Designing a minibinder against biotin carboxyl carrier protein

This site posed a mixed chemical problem: a binder had to cover nonpolar patches, satisfy the backbone hydrogen bonds of two exposed strand edges, and meet arginines in one region and aspartates in another. The target was the biotin carboxyl carrier protein of acetyl-CoA carboxylase from Bacillota.

Target sequence: MDLDAIIRLMERAEQSAFSKIEVQQGDLRILLERGAVVVAAPVAAPQQQSKPAETTQPDDKDAVRSPISGVFYLAKEPSAAPFVQVGSKVSKGDTLCIIEAMKTMNEIRAPRNGVITAILATDAATLTAGDPLFLLSEGN

Starting binder sequence: GPNPPPGYLSDKDVDKIIREIDKAERILKKYLKPGGTYEFYSQVGDIPIYFFYESPEARRKNQ

Here is the predicted structure of the unmutated complex.
Amino acid sequence: MDLDAIIRLMERAEQSAFSKIEVQQGDLRILLERGAVVVAAPVAAPQQQSKPAETTQPDDKDAVRSPISGVFYLAKEPSAAPFVQVGSKVSKGDTLCIIEAMKTMNEIRAPRNGVITAILATDAATLTAGDPLFLLSEGN
Amino acid sequence: GPNPPPGYLSDKDVDKIIREIDKAERILKKYLKPGGTYEFYSQVGDIPIYFFYESPEARRKNQ
């Protein structure tokens, strides 16, 4: 019975674009990871437009964007722990990342309380002003 | 019937998790850029879900 549910989950995960999906339930961690699998899987156009029960769309108001061009860093230095991870609870004013521009380190701070639901920028990668960095849901 | 063990995924839990995969994939498609890497977090009740995407180009460039 539990096996059938897990198989359904594995089949959906295998059809997704994600290389890894992790589900945690209590002490149990279920890791669904595709190996270096056929990249042609992304051509699996959704055969159906499944309508979610709730129309939850990406919300541009949830995006924290870079005000400047530069290099994106999730940590103060290469050996330091990152400022935030997906799932992190943050308060308004907490440092989220650093953007290095013209040898100047610019801290990007949370504009409000909330939870980091996405990291959309790659550590140590170059970005352009206006690029989205995080999605931050409303708090609690 | 016997009580199911706590902490195991029910069919209803899996249905909800699949919907969260659908939602996360839509967000990914909105922001996807060549060479990007993306991490997402979602939750079904008390079940956290983490998603990772790494483009082939990002794998090589993230040395």
């Amino acid at each position: 019975m539990d096996l059938d549910a897990i198989i359904r989950l594995m089949e959906r995960a295998e059809q997704s674009a994600f290389s890894k999906i992790e589900v945690q339930q209590g002490d149990l961690r279920i890791l669904l990871e595709r190996g270096a699998v056929v990249v042609a899987a992304p051509v699996a156009a959704p055969q159906q437009q499944s309508k979610p029960a709730e129309t939850t769309q990406p919300d541009d108001k949830d995006a924290v964007r870079s005000p400047i061009s530069g290099v994106f860093y999730l940590a103060k230095e290469p050996s330091a722990a990152p400022f935030v991870q997906v799932g992190s609870k943050v308060s308004k004013g907490d440092t989220l990342c650093i953007i290095e521009a013209m040898k100047t380190m610019n801290e990007i701070r949370a504009p409000r309380n909330g939870v980091i639901t996405a990291i959309l920028a790659t550590d140590a990668a170059t970005l352009t002003a206006g690029d989205p960095l995080f999605l931050l849901s409303e708090g609690n | 019937g016997p009580n199911p063990p706590p902490g195991y995924l029910s069919d209803k839990d899996v249905d909800k998790i699949i919907r969260e995969i659908d939602k996360a994939e839509r967000i990914l498609k909105k922001y996807l850029k060549p060479g990007g890497t993306y991490e997402f977090y979602s939750q079904v009740g008390d079940i956290p879900i983490y998603f990772f995407y790494e483009s082939p180009e990002a794998r090589r460039k993230n040395q």

The 63-residue binder approached the site with a helix, two strands and their adjoining loops. Each variant made substitutions in the incumbent, the best binder up to that point, and was compared with it. All structures and outcomes were computed, not measured in an assay.

1. Thr37Val + Phe51Tyr changed both binder strands. Thr37 had touched target Thr122 and hydrogen-bonded to it through backbone and side chain, while Phe51 lay against target Phe18 and Ile21. The calculation favored the pair, which became the incumbent. Tyr51 kept the same partners, whereas Val37 only grazed target Ile119 and Thr122. These contacts did not explain the gain, and this variant alone could not credit either substitution.

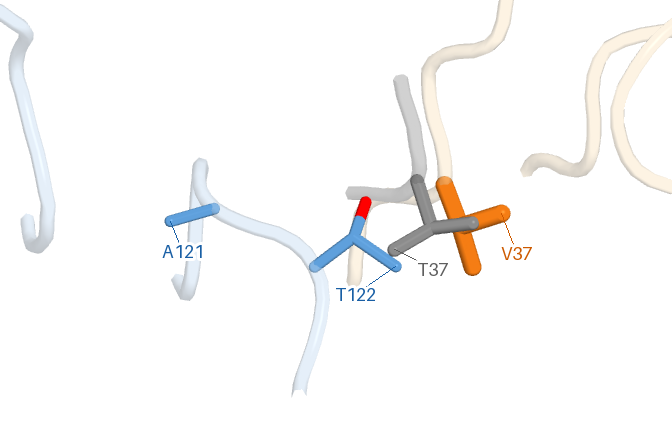
Thr37Val near target Ala121 and Thr122, with the old side chain gray, the new one orange and target residues blue. Only one of the repeated predictions is pictured each time, with dashes for its possible hydrogen bonds; a bond that most other predictions lack is treated as absent in the text.

2. Pro48Phe replaced a second-strand proline that rested on target Gln24 and shared a backbone hydrogen bond with it. This was predicted to be helpful and was carried forward. Phe48 kept the bond and reached target Gln49, while binder Asp13 and Asp46 gained hydrogen bonds to target Gln25. Phenylalanine may have suited the strand better than proline while offering more packing surface.

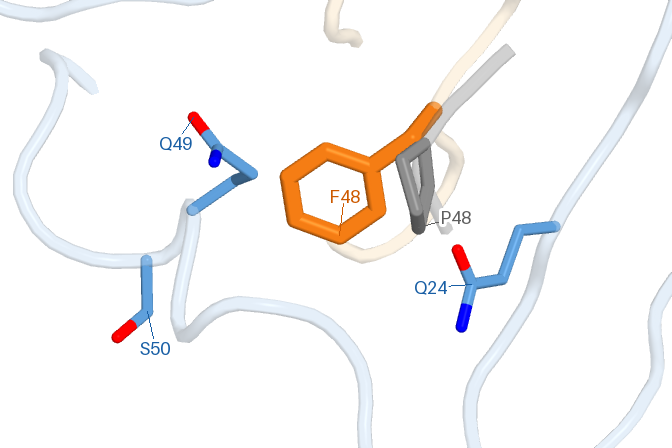
Pro48Phe with target Gln24, Gln49 and Ser50.

3. Asp13Pro + Phe40Tyr + Phe48Lys altered the helix and both strands. Asp13 had hydrogen-bonded to target Gln25, Phe40 sat among target Phe18, Pro58, Ala118 and Leu120, and Phe48 met target Gln24 and Gln49. The variant was disfavored by the calculation. Pro13 lost the hydrogen bond, Tyr40 exchanged target Phe18 and Leu120 for Thr117, and Lys48 kept only its backbone bond. Any of these losses could have contributed.

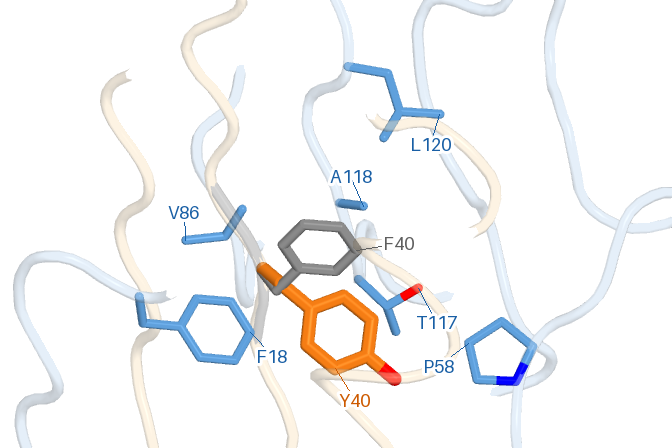
Phe40Tyr among target Phe18, Pro58, Thr117, Ala118 and Leu120.

4. Lys33Asn changed a loop residue that formed a salt bridge with target Asp131. The prediction was that it would be very harmful. Asn33 had no stable contact, the binder shifted, and the bridge from binder Lys30 to target Asp60 also disappeared. A short, neutral amide probably could not replace lysine as an anchor.

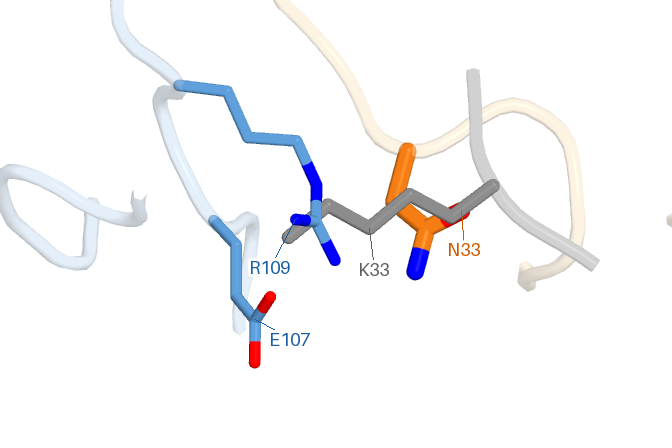
Lys33Asn, with the old binder overlaid on the new pose and target Glu107 and Arg109 drawn.

5. Tyr50Trp enlarged a second-strand ring that touched target Lys20, Glu22 and Val86. It was predicted to be harmful. Trp50 retained its packing and backbone bond with target Glu22 but traded the other two partners for Gln24, suggesting that the larger indole fitted this surface less well.

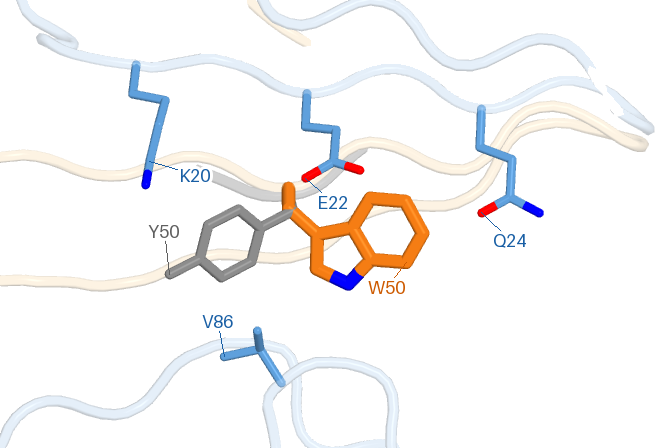
Tyr50Trp beside target Lys20, Glu22, Gln24 and Val86.

6. Asp11Trp + Asp22Trp + Ala24Met changed the helix. Asp11 and Asp22 had formed salt bridges with target Arg8 and Arg12, respectively, and Ala24 touched target Phe18. The calculation strongly disfavored the combination. Trp11 lay against target Asp4, Ala5 and Arg8, Trp22 hardly reached Arg12, and Met24 stayed on Phe18. Added bulk apparently did not repay the lost charge pairing, although no substitution was tested separately.

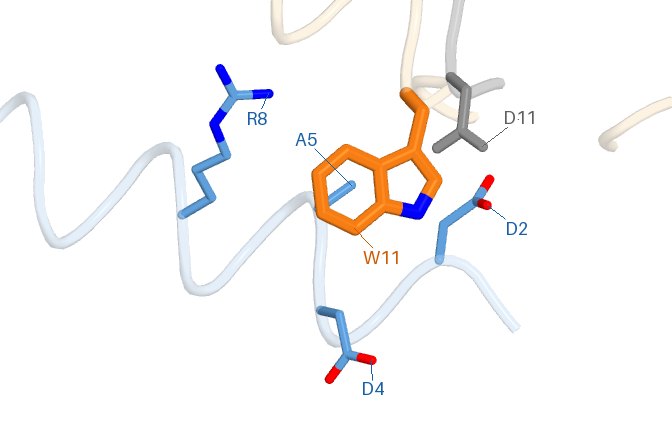
Asp11Trp with target Asp2, Asp4, Ala5 and Arg8.

7. Tyr31Phe + Tyr51Phe removed two hydroxyls. Helix residue Tyr31 had contacted target Leu120, Pro132 and Leu135, and strand residue Tyr51 contacted target Phe18 and Ile21. Together the substitutions were predicted to be harmful. Both rings kept their partners, so their contacts showed neither why nor which hydroxyl mattered.

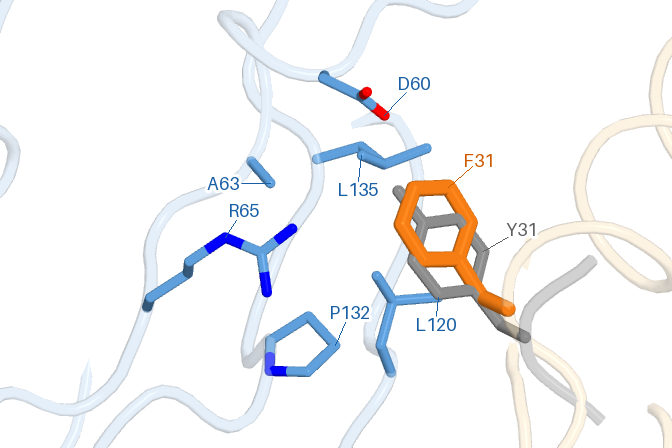
Tyr31Phe near target Asp60, Leu120, Pro132 and Leu135.

8. Asp13Asn + Glu54Tyr replaced two acids. Asp13 in the helix had hydrogen-bonded to target Gln25, and the backbone of second-strand Glu54 to target Ser19. This pair was strongly disfavored by the calculation. Tyr54 kept its bond and added packing on Ser19, but Asn13 only brushed Gln25, and binder Tyr8 and Leu9 lost contacts. Weaker hydrogen bonding or the loss of negative charge may have been responsible.

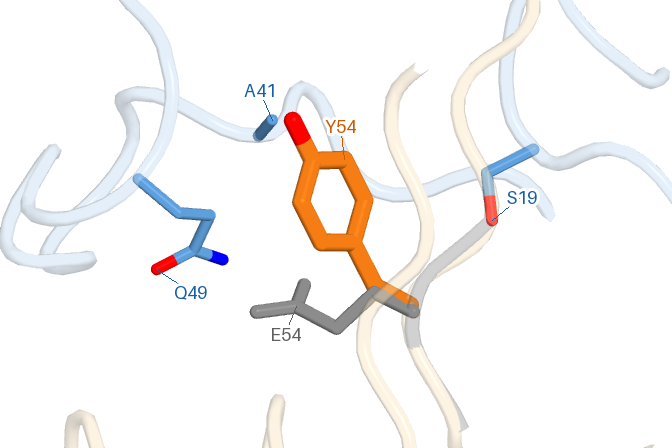
Glu54Tyr near target Ser19, Ala41 and Gln49, with the old binder overlaid on the new pose.

9. Lys33Tyr put an aromatic ring in place of the loop lysine paired with target Asp131. It was predicted to be very harmful. Tyr33 found no lasting partner. As with asparagine, the salt bridge was gone, which pointed to a need for positive charge here.

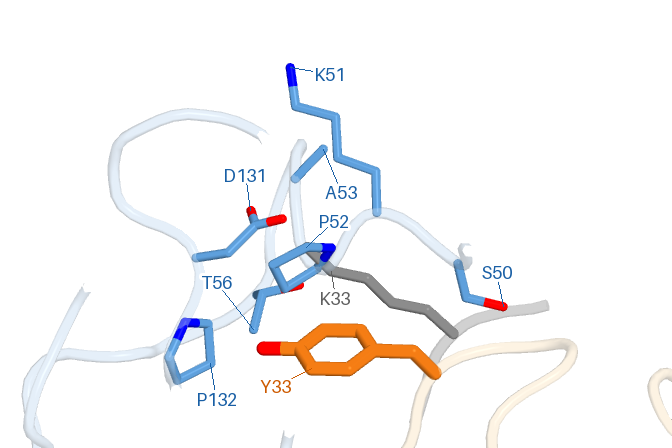
Lys33Tyr with target Pro52, Thr56, Asp131 and Pro132.

10. Tyr31Leu exchanged the helix ring resting on target Leu120, Pro132 and Leu135 for a smaller, branched side chain. The calculation disfavored it by a wide margin. Leu31 made no steady contact, and the binder moved. Hydrophobicity alone seemed insufficient without the reach of a ring.

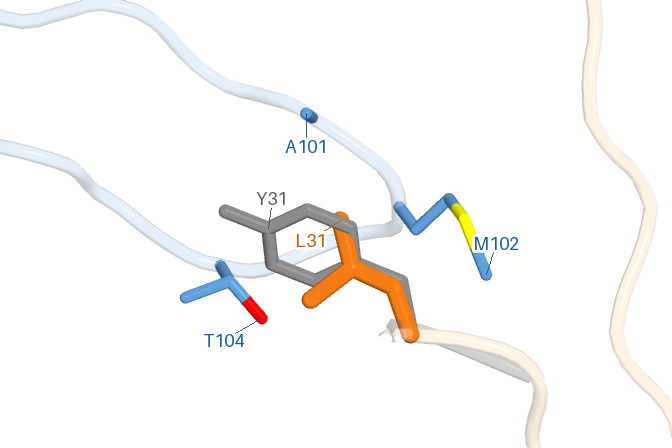
Tyr31Leu, with the old binder overlaid on the new pose and target Ala101, Met102 and Thr104 drawn.

11. Gln43Trp changed a first-strand residue whose backbone paired with that of target Thr56. The calculation disfavored this substitution. Trp43 preserved the pairing and added contact with target Pro52, so the contacts offered no clear explanation.

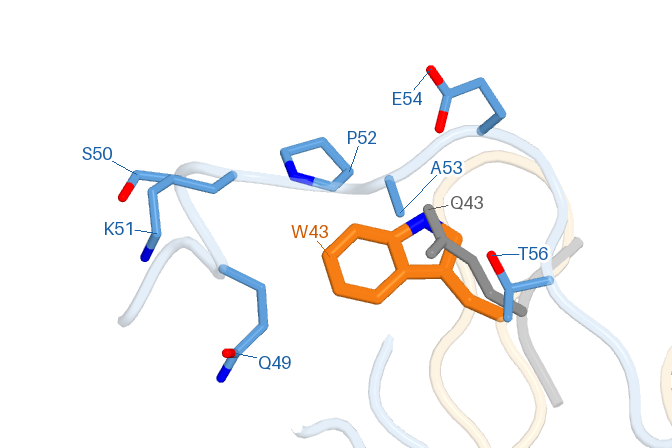
Gln43Trp beside target Pro52, Ala53, Glu54 and Thr56.

12. Lys16Arg + Gly35Asp + Glu39Tyr spanned the helix, a loop and the first strand. Lys16 and Gly35 had no stable target contacts, while Glu39 touched target Val86 and paired with the backbone of target Ile119. Predicted to be helpful, this variant became the incumbent. Tyr39 kept those contacts and added packing on Ile119, Arg16 remained unengaged, and Asp35 grazed target Thr122. Elsewhere, binder Glu20 reached target Gln57 and binder Tyr41 reached target Thr56. Better nonpolar coverage by Tyr39 was a plausible cause, but it was not isolated.

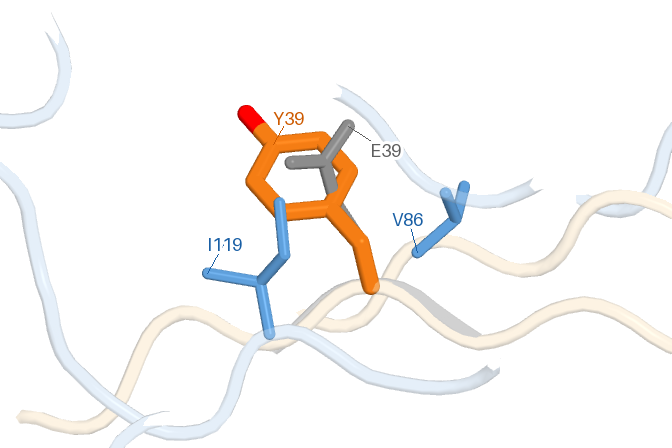
Glu39Tyr with target Val86 and Ile119.

13. Val37Thr restored the original first-strand residue. In the incumbent, Val37 now lay against target Thr122 and bonded to it through the backbone. The reversal was strongly disfavored by the calculation. Thr37 kept both interactions, but binder Glu20, Ile27 and Tyr41 lost contacts with the target loop from Thr56 to Asp59. This isolated a preference for valine in this background, though the local contacts did not explain it.

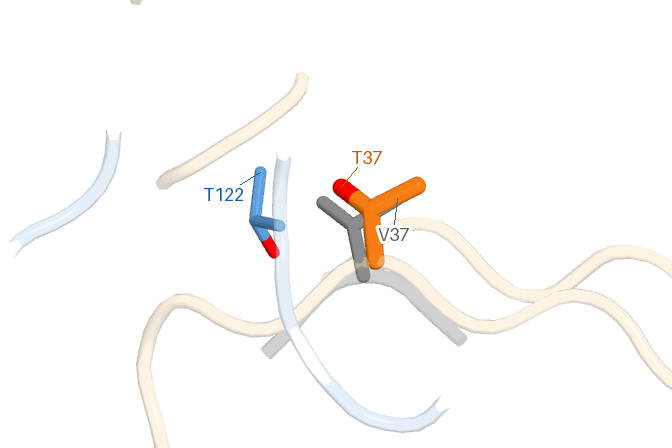
Val37Thr beside target Thr122.

14. Ile17Val + Phe40Trp shortened a helix residue touching target Leu9 and Val23 and enlarged the strand ring among target Phe18, Pro58, Ala118 and Leu120. The pair was predicted to be very harmful. Val17 kept its partners, while Trp40 exchanged Pro58 and Leu120 for target Val86. A poorly fitting indole, looser helix packing or both could have been the cause.

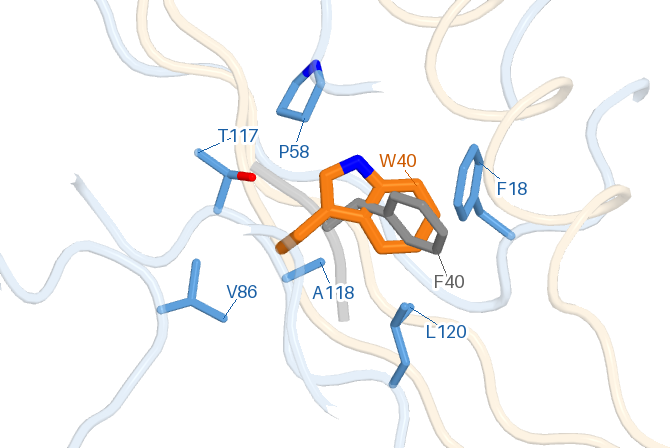
Phe40Trp among target Phe18, Pro58, Val86, Ala118 and Leu120.

15. Val37Thr + Tyr39Thr replaced first-strand side chains that covered target Thr122 and target Val86 and Ile119, respectively. The calculation strongly disfavored the result. Both threonines kept their backbone bonds but lost the packing, suggesting that those bonds were not enough. Because Val37Thr was already costly alone, the share due to Tyr39Thr remained unknown.

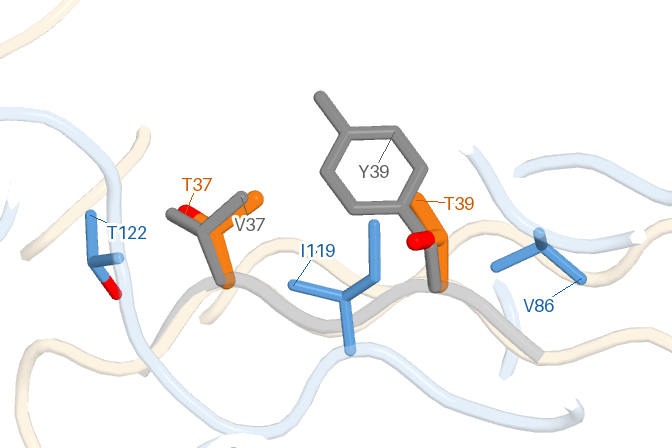
Val37Thr + Tyr39Thr with target Val86, Ile119 and Thr122.

16. Tyr38Met replaced the first-strand ring lying on target Leu120. A large harmful effect was predicted. Met38 only skimmed target Ile119 and Leu120, and binder Asp11 lost its bridge to target Arg8. A flexible chain probably gave less support than a broad, rigid ring.

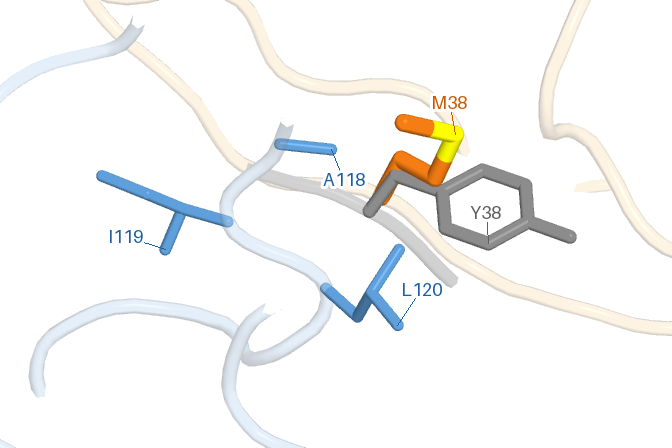
Tyr38Met near target Ala118, Ile119 and Leu120, with the old binder overlaid on the new pose.

17. Tyr38Arg put a charge at the same position, where tyrosine had covered target Leu120. It was heavily disfavored by the calculation. Arg38 held no stable contact and the binder shifted, again consistent with a need for a ring against this nonpolar surface.

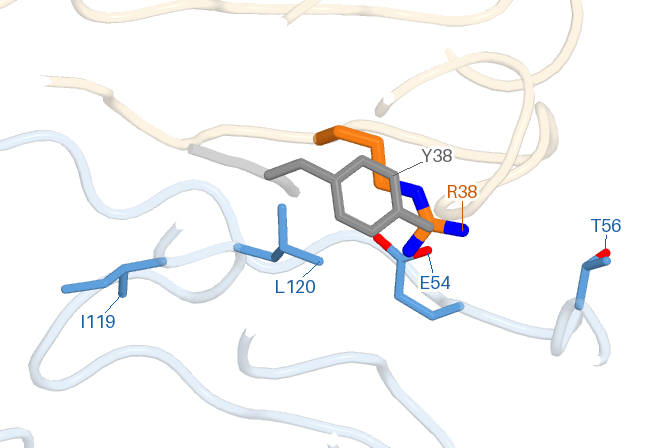
Tyr38Arg with target Glu54, Thr56, Ile119 and Leu120.

18. Tyr41Asp changed a first-strand residue that touched target Thr56, Val86, Gly87, Val115 and Thr117 and paired with the Thr117 backbone. This was predicted to be very harmful. Asp41 retained none of these contacts, and the pose changed. A small carboxylate was probably unable to fill the space and costly to bury there.

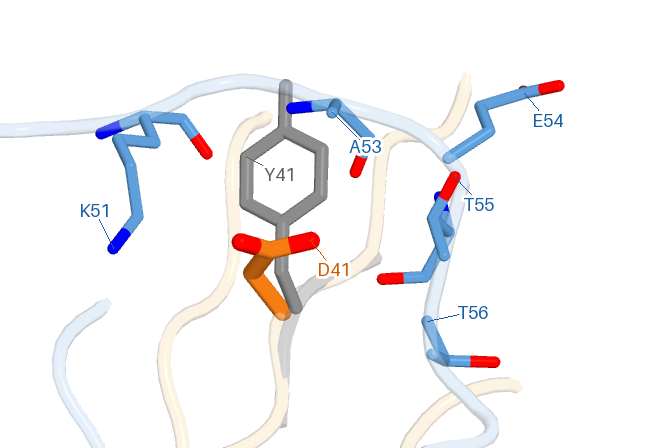
Tyr41Asp near target Lys51, Glu54 and Thr56, with the old binder overlaid on the new pose.

19. Gly36Ser + Ile47His altered a loop glycine that grazed target Thr122 and a second-strand isoleucine resting on target Gln25. The calculation strongly disfavored the pair. His47 added a hydrogen bond to Gln25 and contact with target Val23, but Ser36 had no steady partner and binder Leu9 lost target Leu28. The loop may have needed glycine's flexibility, or histidine may have disturbed nearby packing.

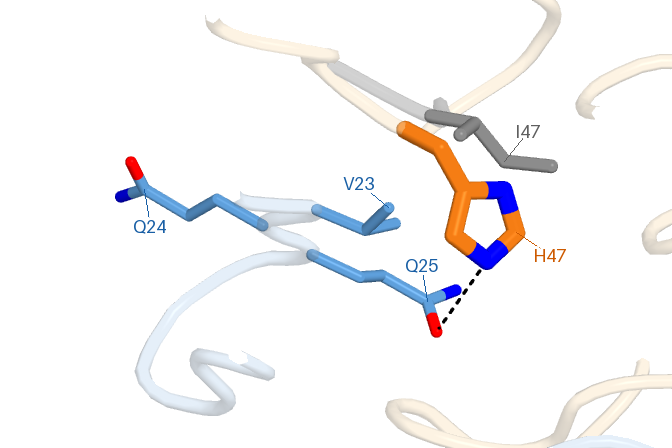
Ile47His beside target Val23, Gln24 and Gln25, with the old binder overlaid on the new pose.

The best design overall was variant 12, which the calculation strongly favored over the start and whose interface was predicted with confidence. It carried Lys16Arg + Gly35Asp + Thr37Val + Glu39Tyr + Pro48Phe + Phe51Tyr.

Final binder sequence: GPNPPPGYLSDKDVDRIIREIDKAERILKKYLKPDGVYYFYSQVGDIFIYYFYESPEARRKNQ

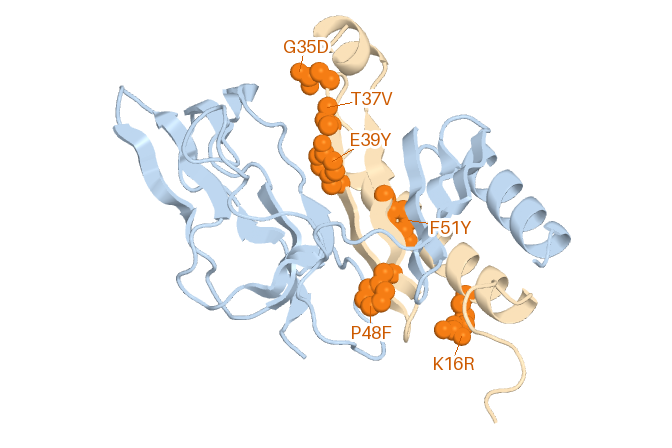
The final complex, with the target pale blue, the binder pale orange and side chains that differ from the start shown as orange spheres.

The predictions favored a binder that paired its backbone with both target strand edges and covered the neighboring surface with well-fitted side chains. On the first strand, that meant valine at 37 against target Thr122, tyrosine at 38 on Leu120, and tyrosine at 41 by Val86 and Val115. On the second, it meant phenylalanine over proline at 48 and tyrosine over tryptophan at 50. The helix did best with a ring at 31 reaching target Leu120 and Pro132. Binder Tyr39, Phe40 and Tyr51 also belonged to the favored design, but their support came only from combined substitutions.

Around this core, the predictions favored complementary charge, most clearly binder Lys33 opposite target Asp131 and, less certainly, helix aspartates opposite target Arg8 and Arg12. They argued against giving up those salt bridges, returning position 37 to threonine, or replacing the rings at 31, 38 and 41 with nonaromatic side chains. Extra bulk was no substitute for fit: every variant that introduced tryptophan was disfavored, even when it added contacts.